# Designing a minibinder for bacteriophage lambda head decoration protein D

Target, protein D: MTAPSRTSEAYTPDSLHGGDFPIRTLPGTLITGQNLARGALLGKITVGGKLTLSLAAAEDGSEVPYGILAEAVDATAGDKPAIVYVAGDFVENEITFGAGHTAATVRDGLRALGLHIRKAMEV

Starting binder: QLSAREQTKNYFKGRLSLLKEYYEKSDSDDAKEKIKDVEEMEKIIENGEDDEDELKRKLRRLLRNIRDAFPKMSPRSVRRSVKLLFQ

The two are predicted to dock like this:
């Protein structure tokens, strides 16, 4: 088995004129009870490190956005493995924000992590 | 996709799962009773509870158990949780 699904060591820290940042993924565990589609904004529960949809009212660490769910995962009946974008560029309309979060409220925190969210271009 | 109510419901299912894991690994004398409390609350979260006073009592007990097991982790407010989950 190779190293974890992606290496995150070398990337261009600033976007070029197209807004491109390196994409990084990490594996994680989606906690029991969650059933989420690609694009869900996840937080990480401090105790144990499991992932869940980030809700602003949570007080267990998961209120702080951590990453974006890369593929749909149904953990209704038990914990499930998940792949999470932890760096990259994303269109905010494709992100699912949990209760209490909006693109505006999470943008600065995500940017500090290397997750850049953008408005879709007007057509 | 999911309403704020459903999101909160699913979140509490996760917290109950963590609490159950904690008691399953615990050597404490009352661990089996605590697991039964968790399982009762799982049913209430899934099915609802018509008696508001009983629901509040059970949610306060759950929050206390969570705080005792995981002192760095606590929900915000029982009243908000009741309104969101069961209203």
């Amino acid at each position: 088995m190779t190293a974890p699904s992606r290496t995150s060591e070398a990337y261009t820290p600033d976007s070029l004129h197209g807004g491109d940042f390196p994409i990084r993924t990490l594996p994680g565990t989606l906690i029991t009870g969650q059933n989420l589609a690609r694009g869900a904004l996840l937080g990480k529960i401090t105790v144990g490190g499991k992932l869940t949809l980030s809700l602003a009212a949570a007080e267990d660490g998961s209120e702080v956005p951590y990453g974006i769910l890369a593929e749909a995962v149904d953990a209704t009946a038990g914990d499930k493995p998940a792949i999470v974008y932890v760096a990259g560029d994303f269109v905010e309309n494709e992100i699912t924000f949990g209760a209490g979060h909006t693109a505006a409220t999470v943008r600065d925190g995500l940017r500090a992590l290397g997750l850049h969210i953008r408005k879709a271009m007007e057509v | 996709q999911l309403s704020a109510r459903e999101q909160t419901k699913n979140y509490f299912k996760g917290r109950l799962s963590l609490l159950k894991e904690y008691y399953e690994k615990s050597d404490s004398d009352d661990a089996k009773e605590k697991i039964k409390d968790v399982e009762e609350m799982e049913k209430i979260i899934e099915n609802g509870e018509d008696d508001e006073d009983e629901l509040k009592r059970k949610l306060r007990r759950l929050l206390r158990n969570i705080r005792d097991a995981f002192p760095k982790m606590s929900p915000r407010s029982v009243r908000r949780s009741v309104k969101l989950l069961f209203q």

All structures and binding outcomes here are computed predictions, and none comes from an assay.

## Round 1

Q: What does S28E/D37S/L55S do to the starting binder, our first baseline?

A: Predicted affinity is essentially unchanged, so the baseline stays. None of these binder positions, in a loop, helix 2 and helix 3, touches the target consistently before or after.

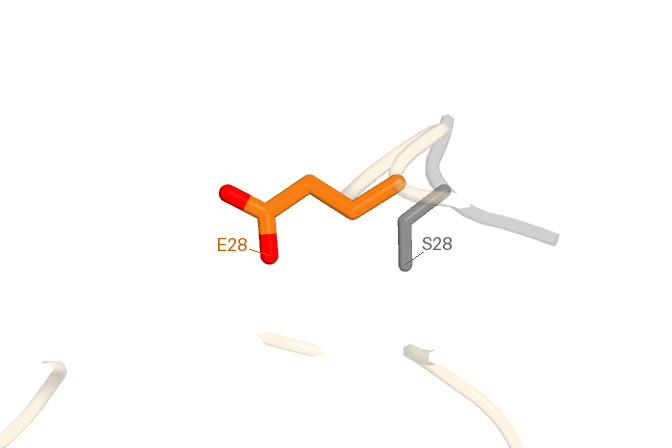
S28E, with no target residue near enough to draw; close-ups show old side chains in gray, new ones in orange and target residues in blue. The close-ups each come from a single predicted structure, whose polar contacts are dashed; the text goes by what most predictions agree on, which may be fewer bonds.

## Round 2

Q: How does Q7L/K72Y fare?

A: The calculation strongly disfavors it, and it is dropped. Binder Q7, on helix 1, rests against target L53 and L55 and hydrogen-bonds to the backbone of target A99, whereas loop residue K72 has no lasting contact. Leucine's side chain cannot make that bond. This is only a possible cause, since the variant cannot be placed reliably.

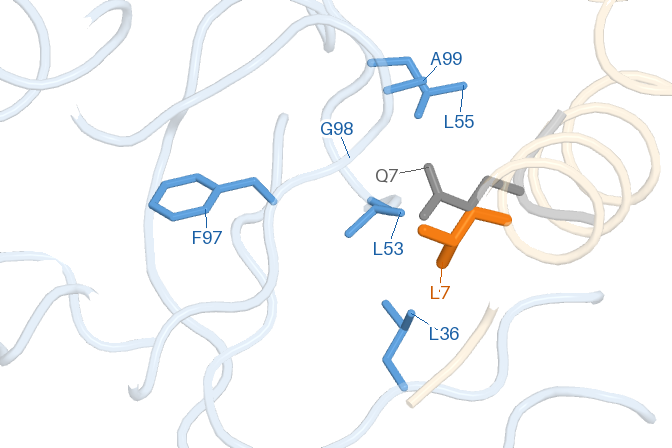
Q7L near target L53, L55 and A99.

## Round 3

Q: What follows from Q7R/L18F/S74D?

A: Computed binding falls sharply, and the baseline stands. Besides replacing Q7, this enlarges binder L18, which sits on helix 1 against target I31, I45 and K50. It also puts a negative charge on loop residue S74, a hydrogen-bond partner of acidic target E59. Crowding or repulsion may contribute, but no dependable complex emerges to check.

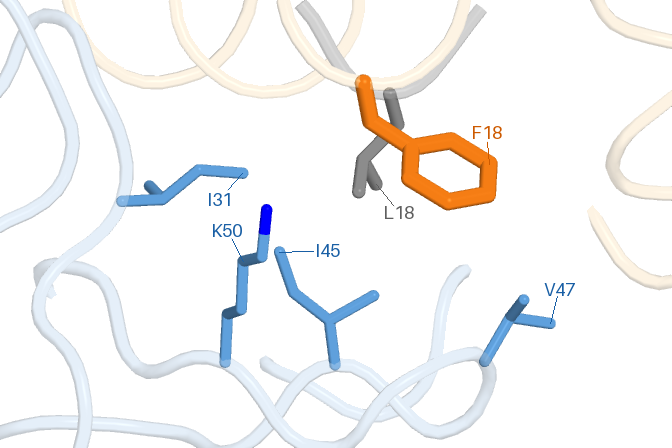
L18F laid onto the earlier design's pose, near target I31, I45 and K50.

## Round 4

Q: How does L2Y/Y11F/L18F compare with the baseline?

A: The modelled interaction gets much weaker, with no clear binding arrangement, and the changes are discarded. Binder Y11, on helix 1, lies against target T52, L55, A58 and D60. Phenylalanine lacks the hydroxyl for its hydrogen bond to D60. L18F could also be responsible, as could changing loop residue L2, which only grazes target N35.

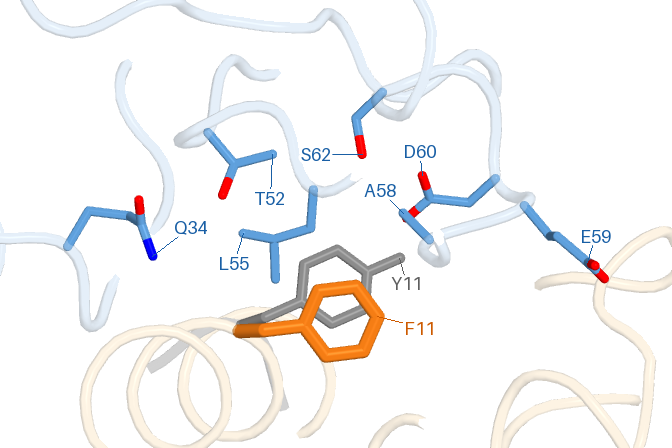
Y11F near target T52, L55, A58 and D60.

## Round 5

Q: What happens with Y11R/K72Y?

A: Predicted affinity decreases greatly, and neither change is kept. Arginine might seem suited to target D60, but it probably cannot reproduce the packing of the tyrosine ring. The variant's placement is uncertain, and K72Y may share the blame.

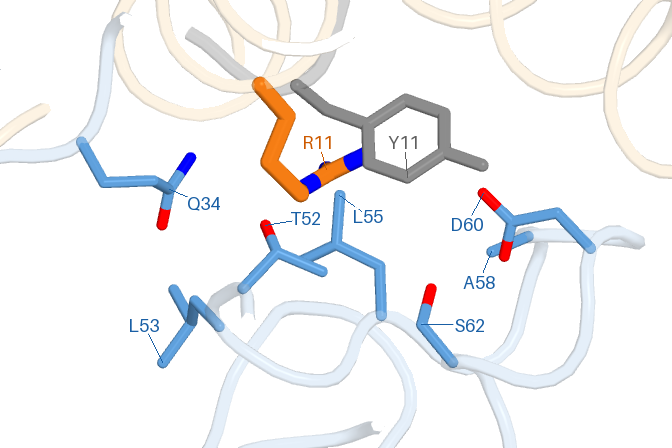
Y11R laid onto the earlier design's pose, near target T52, L55 and D60.

## Round 6

Q: What is the effect of L18D/M73F/S81L?

A: It is expected to enhance affinity and becomes the baseline. Binder D18 trades hydrophobic contact with target I31 and I45 for a salt bridge to K50, despite the like charge of target D79 nearby. Binder E21 loses its own bridge to K50. On helix 4, L81 reaches target A57, and S77 hydrogen-bonds to that alanine's backbone. Loop residue F73 only brushes target E59 and D60, where methionine leaned on D60. The new charge pair and nonpolar contact may both help, but neither is isolated.

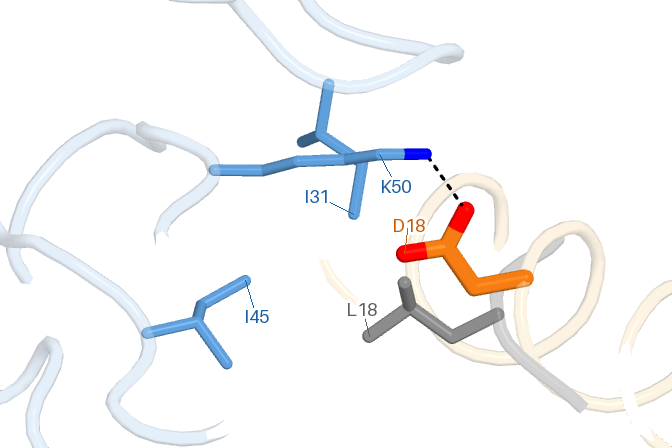
L18D near target I31, I45 and K50.

## Round 7

Q: Where does T8Y/G14H/R80F lead?

A: Computed binding goes down steeply, so the set is rejected. Binder Y8 adds packing and hydrogen bonds at target A57 and A99, and F80 keeps arginine's contact with A57. However, H14 lacks glycine's backbone hydrogen bond to target T32, and the binder shifts, with other helix 1 residues losing contact. The added bulk plausibly unseats this helix.

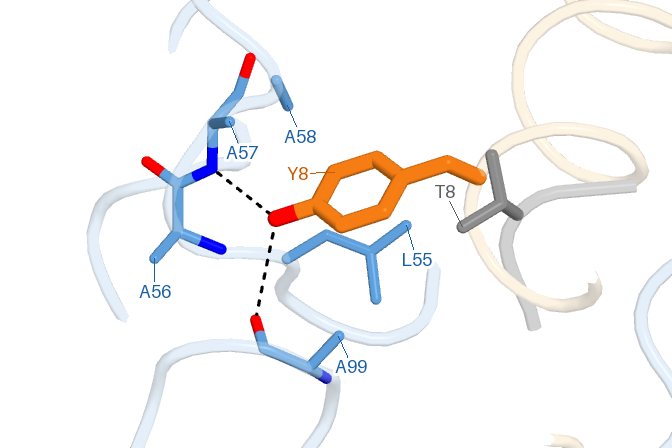
T8Y near target L55, A57 and A99.

## Round 8

Q: How does the calculation treat Q7H/S77R?

A: The pair is disfavored and left behind. Binder H7 retains the bond to target A99, and R77 forms a salt bridge with target E59 in place of serine's bond to A57. Binder N10 loses touch with target G33, but these contacts do not clearly explain the decline.

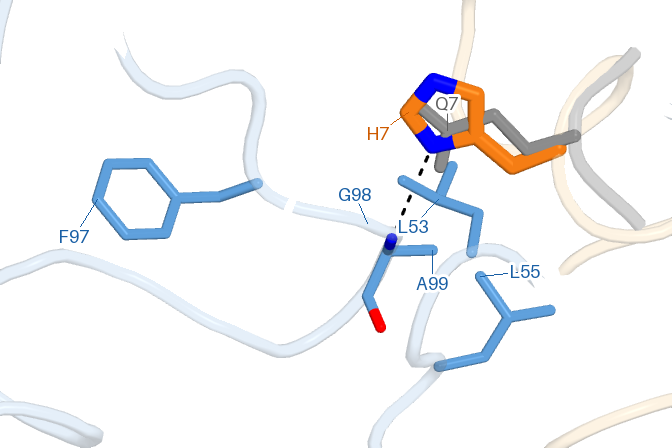
Q7H near target L53, G98 and A99.

## Round 9

Q: What does L2Y/F70D do?

A: The modelled interaction holds about level, and the baseline remains. Both loop positions gain contacts: binder Y2 hydrogen-bonds to target N35, and D70 meets target V47. Extra contacts need not raise predicted affinity.

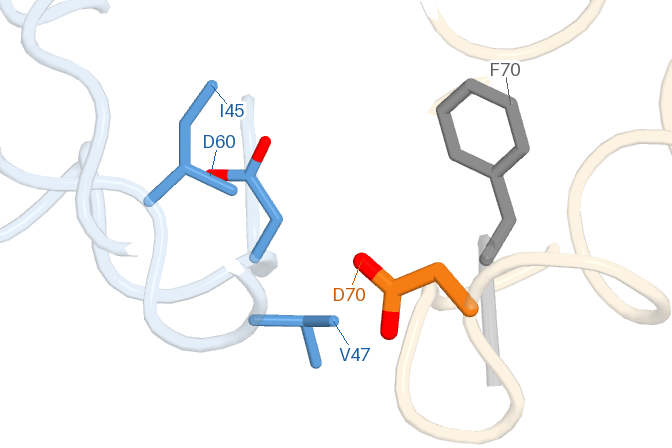
F70D near target I45, V47 and D60, with the old binder laid onto the new pose.

## Round 10

Q: How does N10Q/L81G turn out?

A: It is expected to reduce affinity and is not adopted. Binder Q10 touches target G33 as asparagine did, but G81 loses leucine's contact with target A57. That loss, or glycine loosening helix 4, seems the likelier cause.

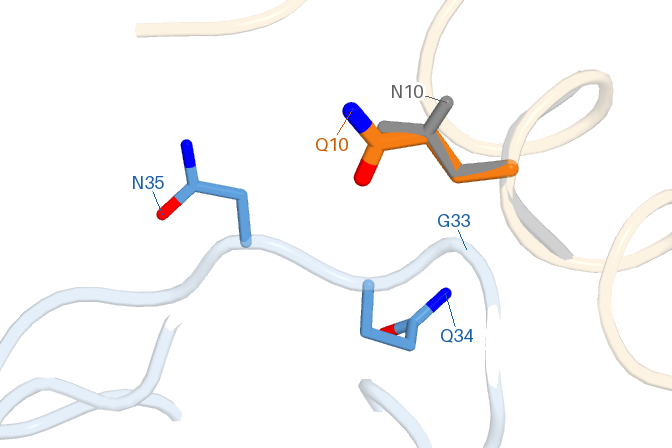
N10Q near target G33, Q34 and N35.

## Round 11

Q: What comes of N10Y/S74A?

A: Computed binding stays about the same, and the baseline is retained. Binder Y10 still meets target G33, while A74 gives up serine's hydrogen bonding to target E59. The bonds from binder G14 to target T32 and binder S77 to target A57 also disappear, suggesting that they are dispensable or offset here.

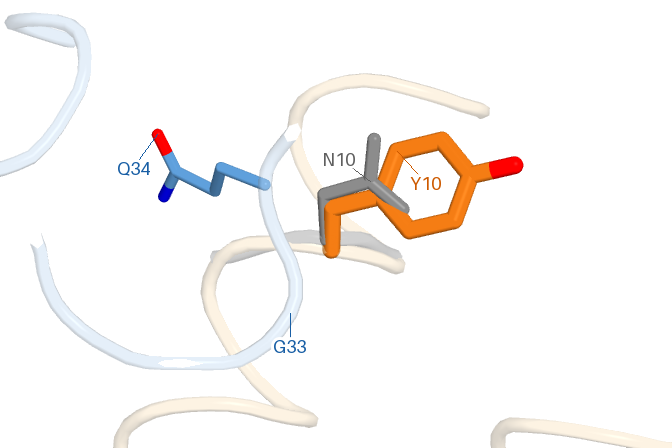
N10Y near target G33 and Q34.

## Round 12

Q: How does T8W/Y11Q perform?

A: Predicted affinity decreases, and both changes are dropped. Binder W8 covers target L55, A57 and A58, where threonine hardly reached L55. Binder Q11 hydrogen-bonds to target T52 and L53 instead of D60, and binder L81 loses contact with target A57. The new contacts apparently fail to make up for the old.

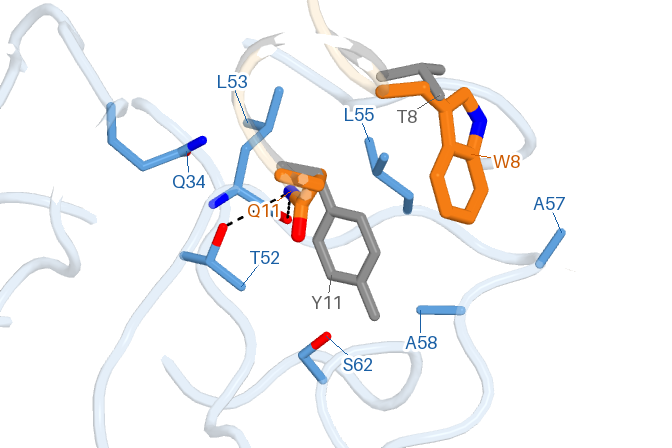
T8W/Y11Q near target T52, L53, L55 and A57.

## Round 13

Q: What results from A4L/Q7R?

A: The modelled interaction weakens greatly, leaving the baseline in place. Binder A4 skims target A99, and Q7 fits against target L53 and G98. Larger side chains may crowd this spot, though without a trustworthy pose that remains a guess.

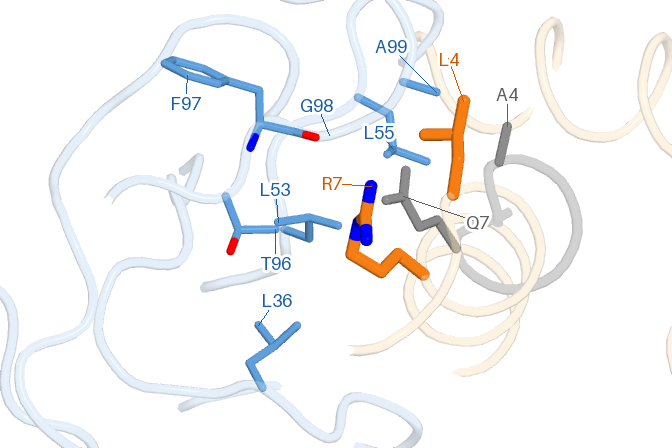
A4L/Q7R laid onto the earlier design's pose, near target L53, G98 and A99.

## Round 14

Q: How does K13R/L59Q fare?

A: The calculation strongly favors it, making it the new baseline. The contacts do not explain why. Binder R13, on helix 1, only grazes target T32 and G33, as lysine did, and position 59, on helix 3, makes no lasting target contact either way. An effect on the binder's own fold is possible.

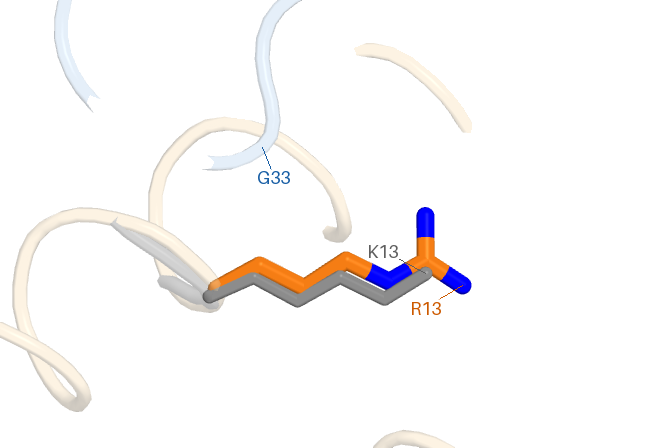
K13R near target G33.

## Round 15

Q: What happens with G48N/Q59L?

A: Computed binding goes down, so the baseline holds. Neither binder position engages the target before or after. Reversing L59Q hints that glutamine is useful there, but replacing the loop glycine could also account for the result.

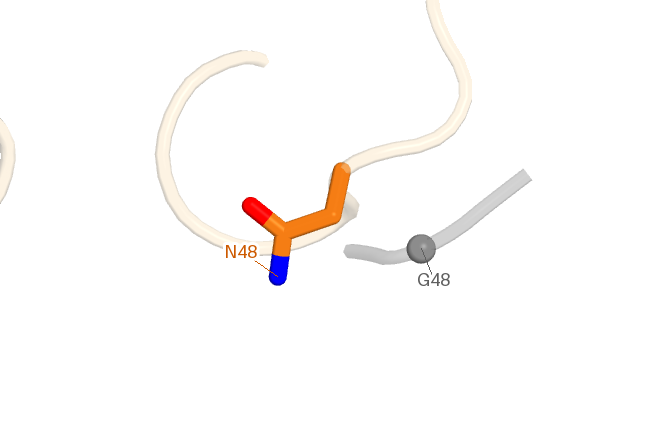
G48N, with no target residue near enough to draw.

## Round 16

Q: What is the effect of D18L/L81S?

A: Predicted affinity decreases sharply, and the binder keeps D18 and L81. Binder L18 regains target I31 and I45 but forfeits the salt bridge to K50, while S81 loses target A57. Since F73 is still present, this supports a role for D18, L81 or both.

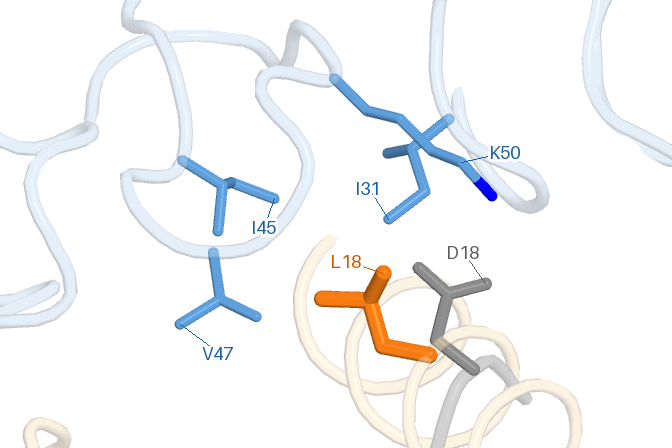
D18L near target I31, I45 and K50.

## The resulting design

The best design carries K13R/L18D/L59Q/M73F/S81L, from rounds 6 and 14. The calculation favors it far above the start and models its interface with confidence.

Final binder: QLSAREQTKNYFRGRLSDLKEYYEKSDSDDAKEKIKDVEEMEKIIENGEDDEDELKRKQRRLLRNIRDAFPKFSPRSVRRLVKLLFQ

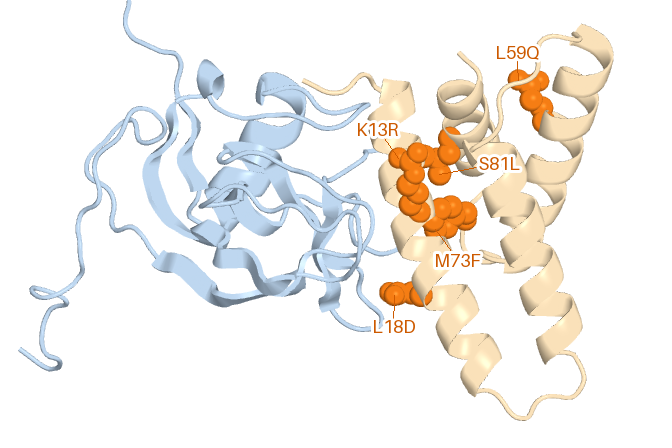
The final complex, with the target pale blue, the binder pale orange and side chains that differ from the start as orange spheres.

## What this target wants from a binder

On helix 1, the predictions favor side chains that combine packing with a polar bond. Glutamine at 7 bonds to target A99, tyrosine at 11 lies against target L55 and bonds to D60, and aspartate at 18 pairs with target K50. Binder R15, never varied, forms a salt bridge with target D60, while tiny G14 lets the helix approach target T32.

On helix 4, they favor a nonpolar leucine at 81 against target A57. Binder F73, S74, S77 and R80 complete the contact with target residues 57 to 60, though S74 appears replaceable. Binder R13 and Q59 are favored together, for unclear reasons.

The predictions argue against replacing Q7 or Y11, adding bulk at 8 or 14, putting phenylalanine at 18, or shrinking L81. Every round combines changes, so each single-position preference remains an inference.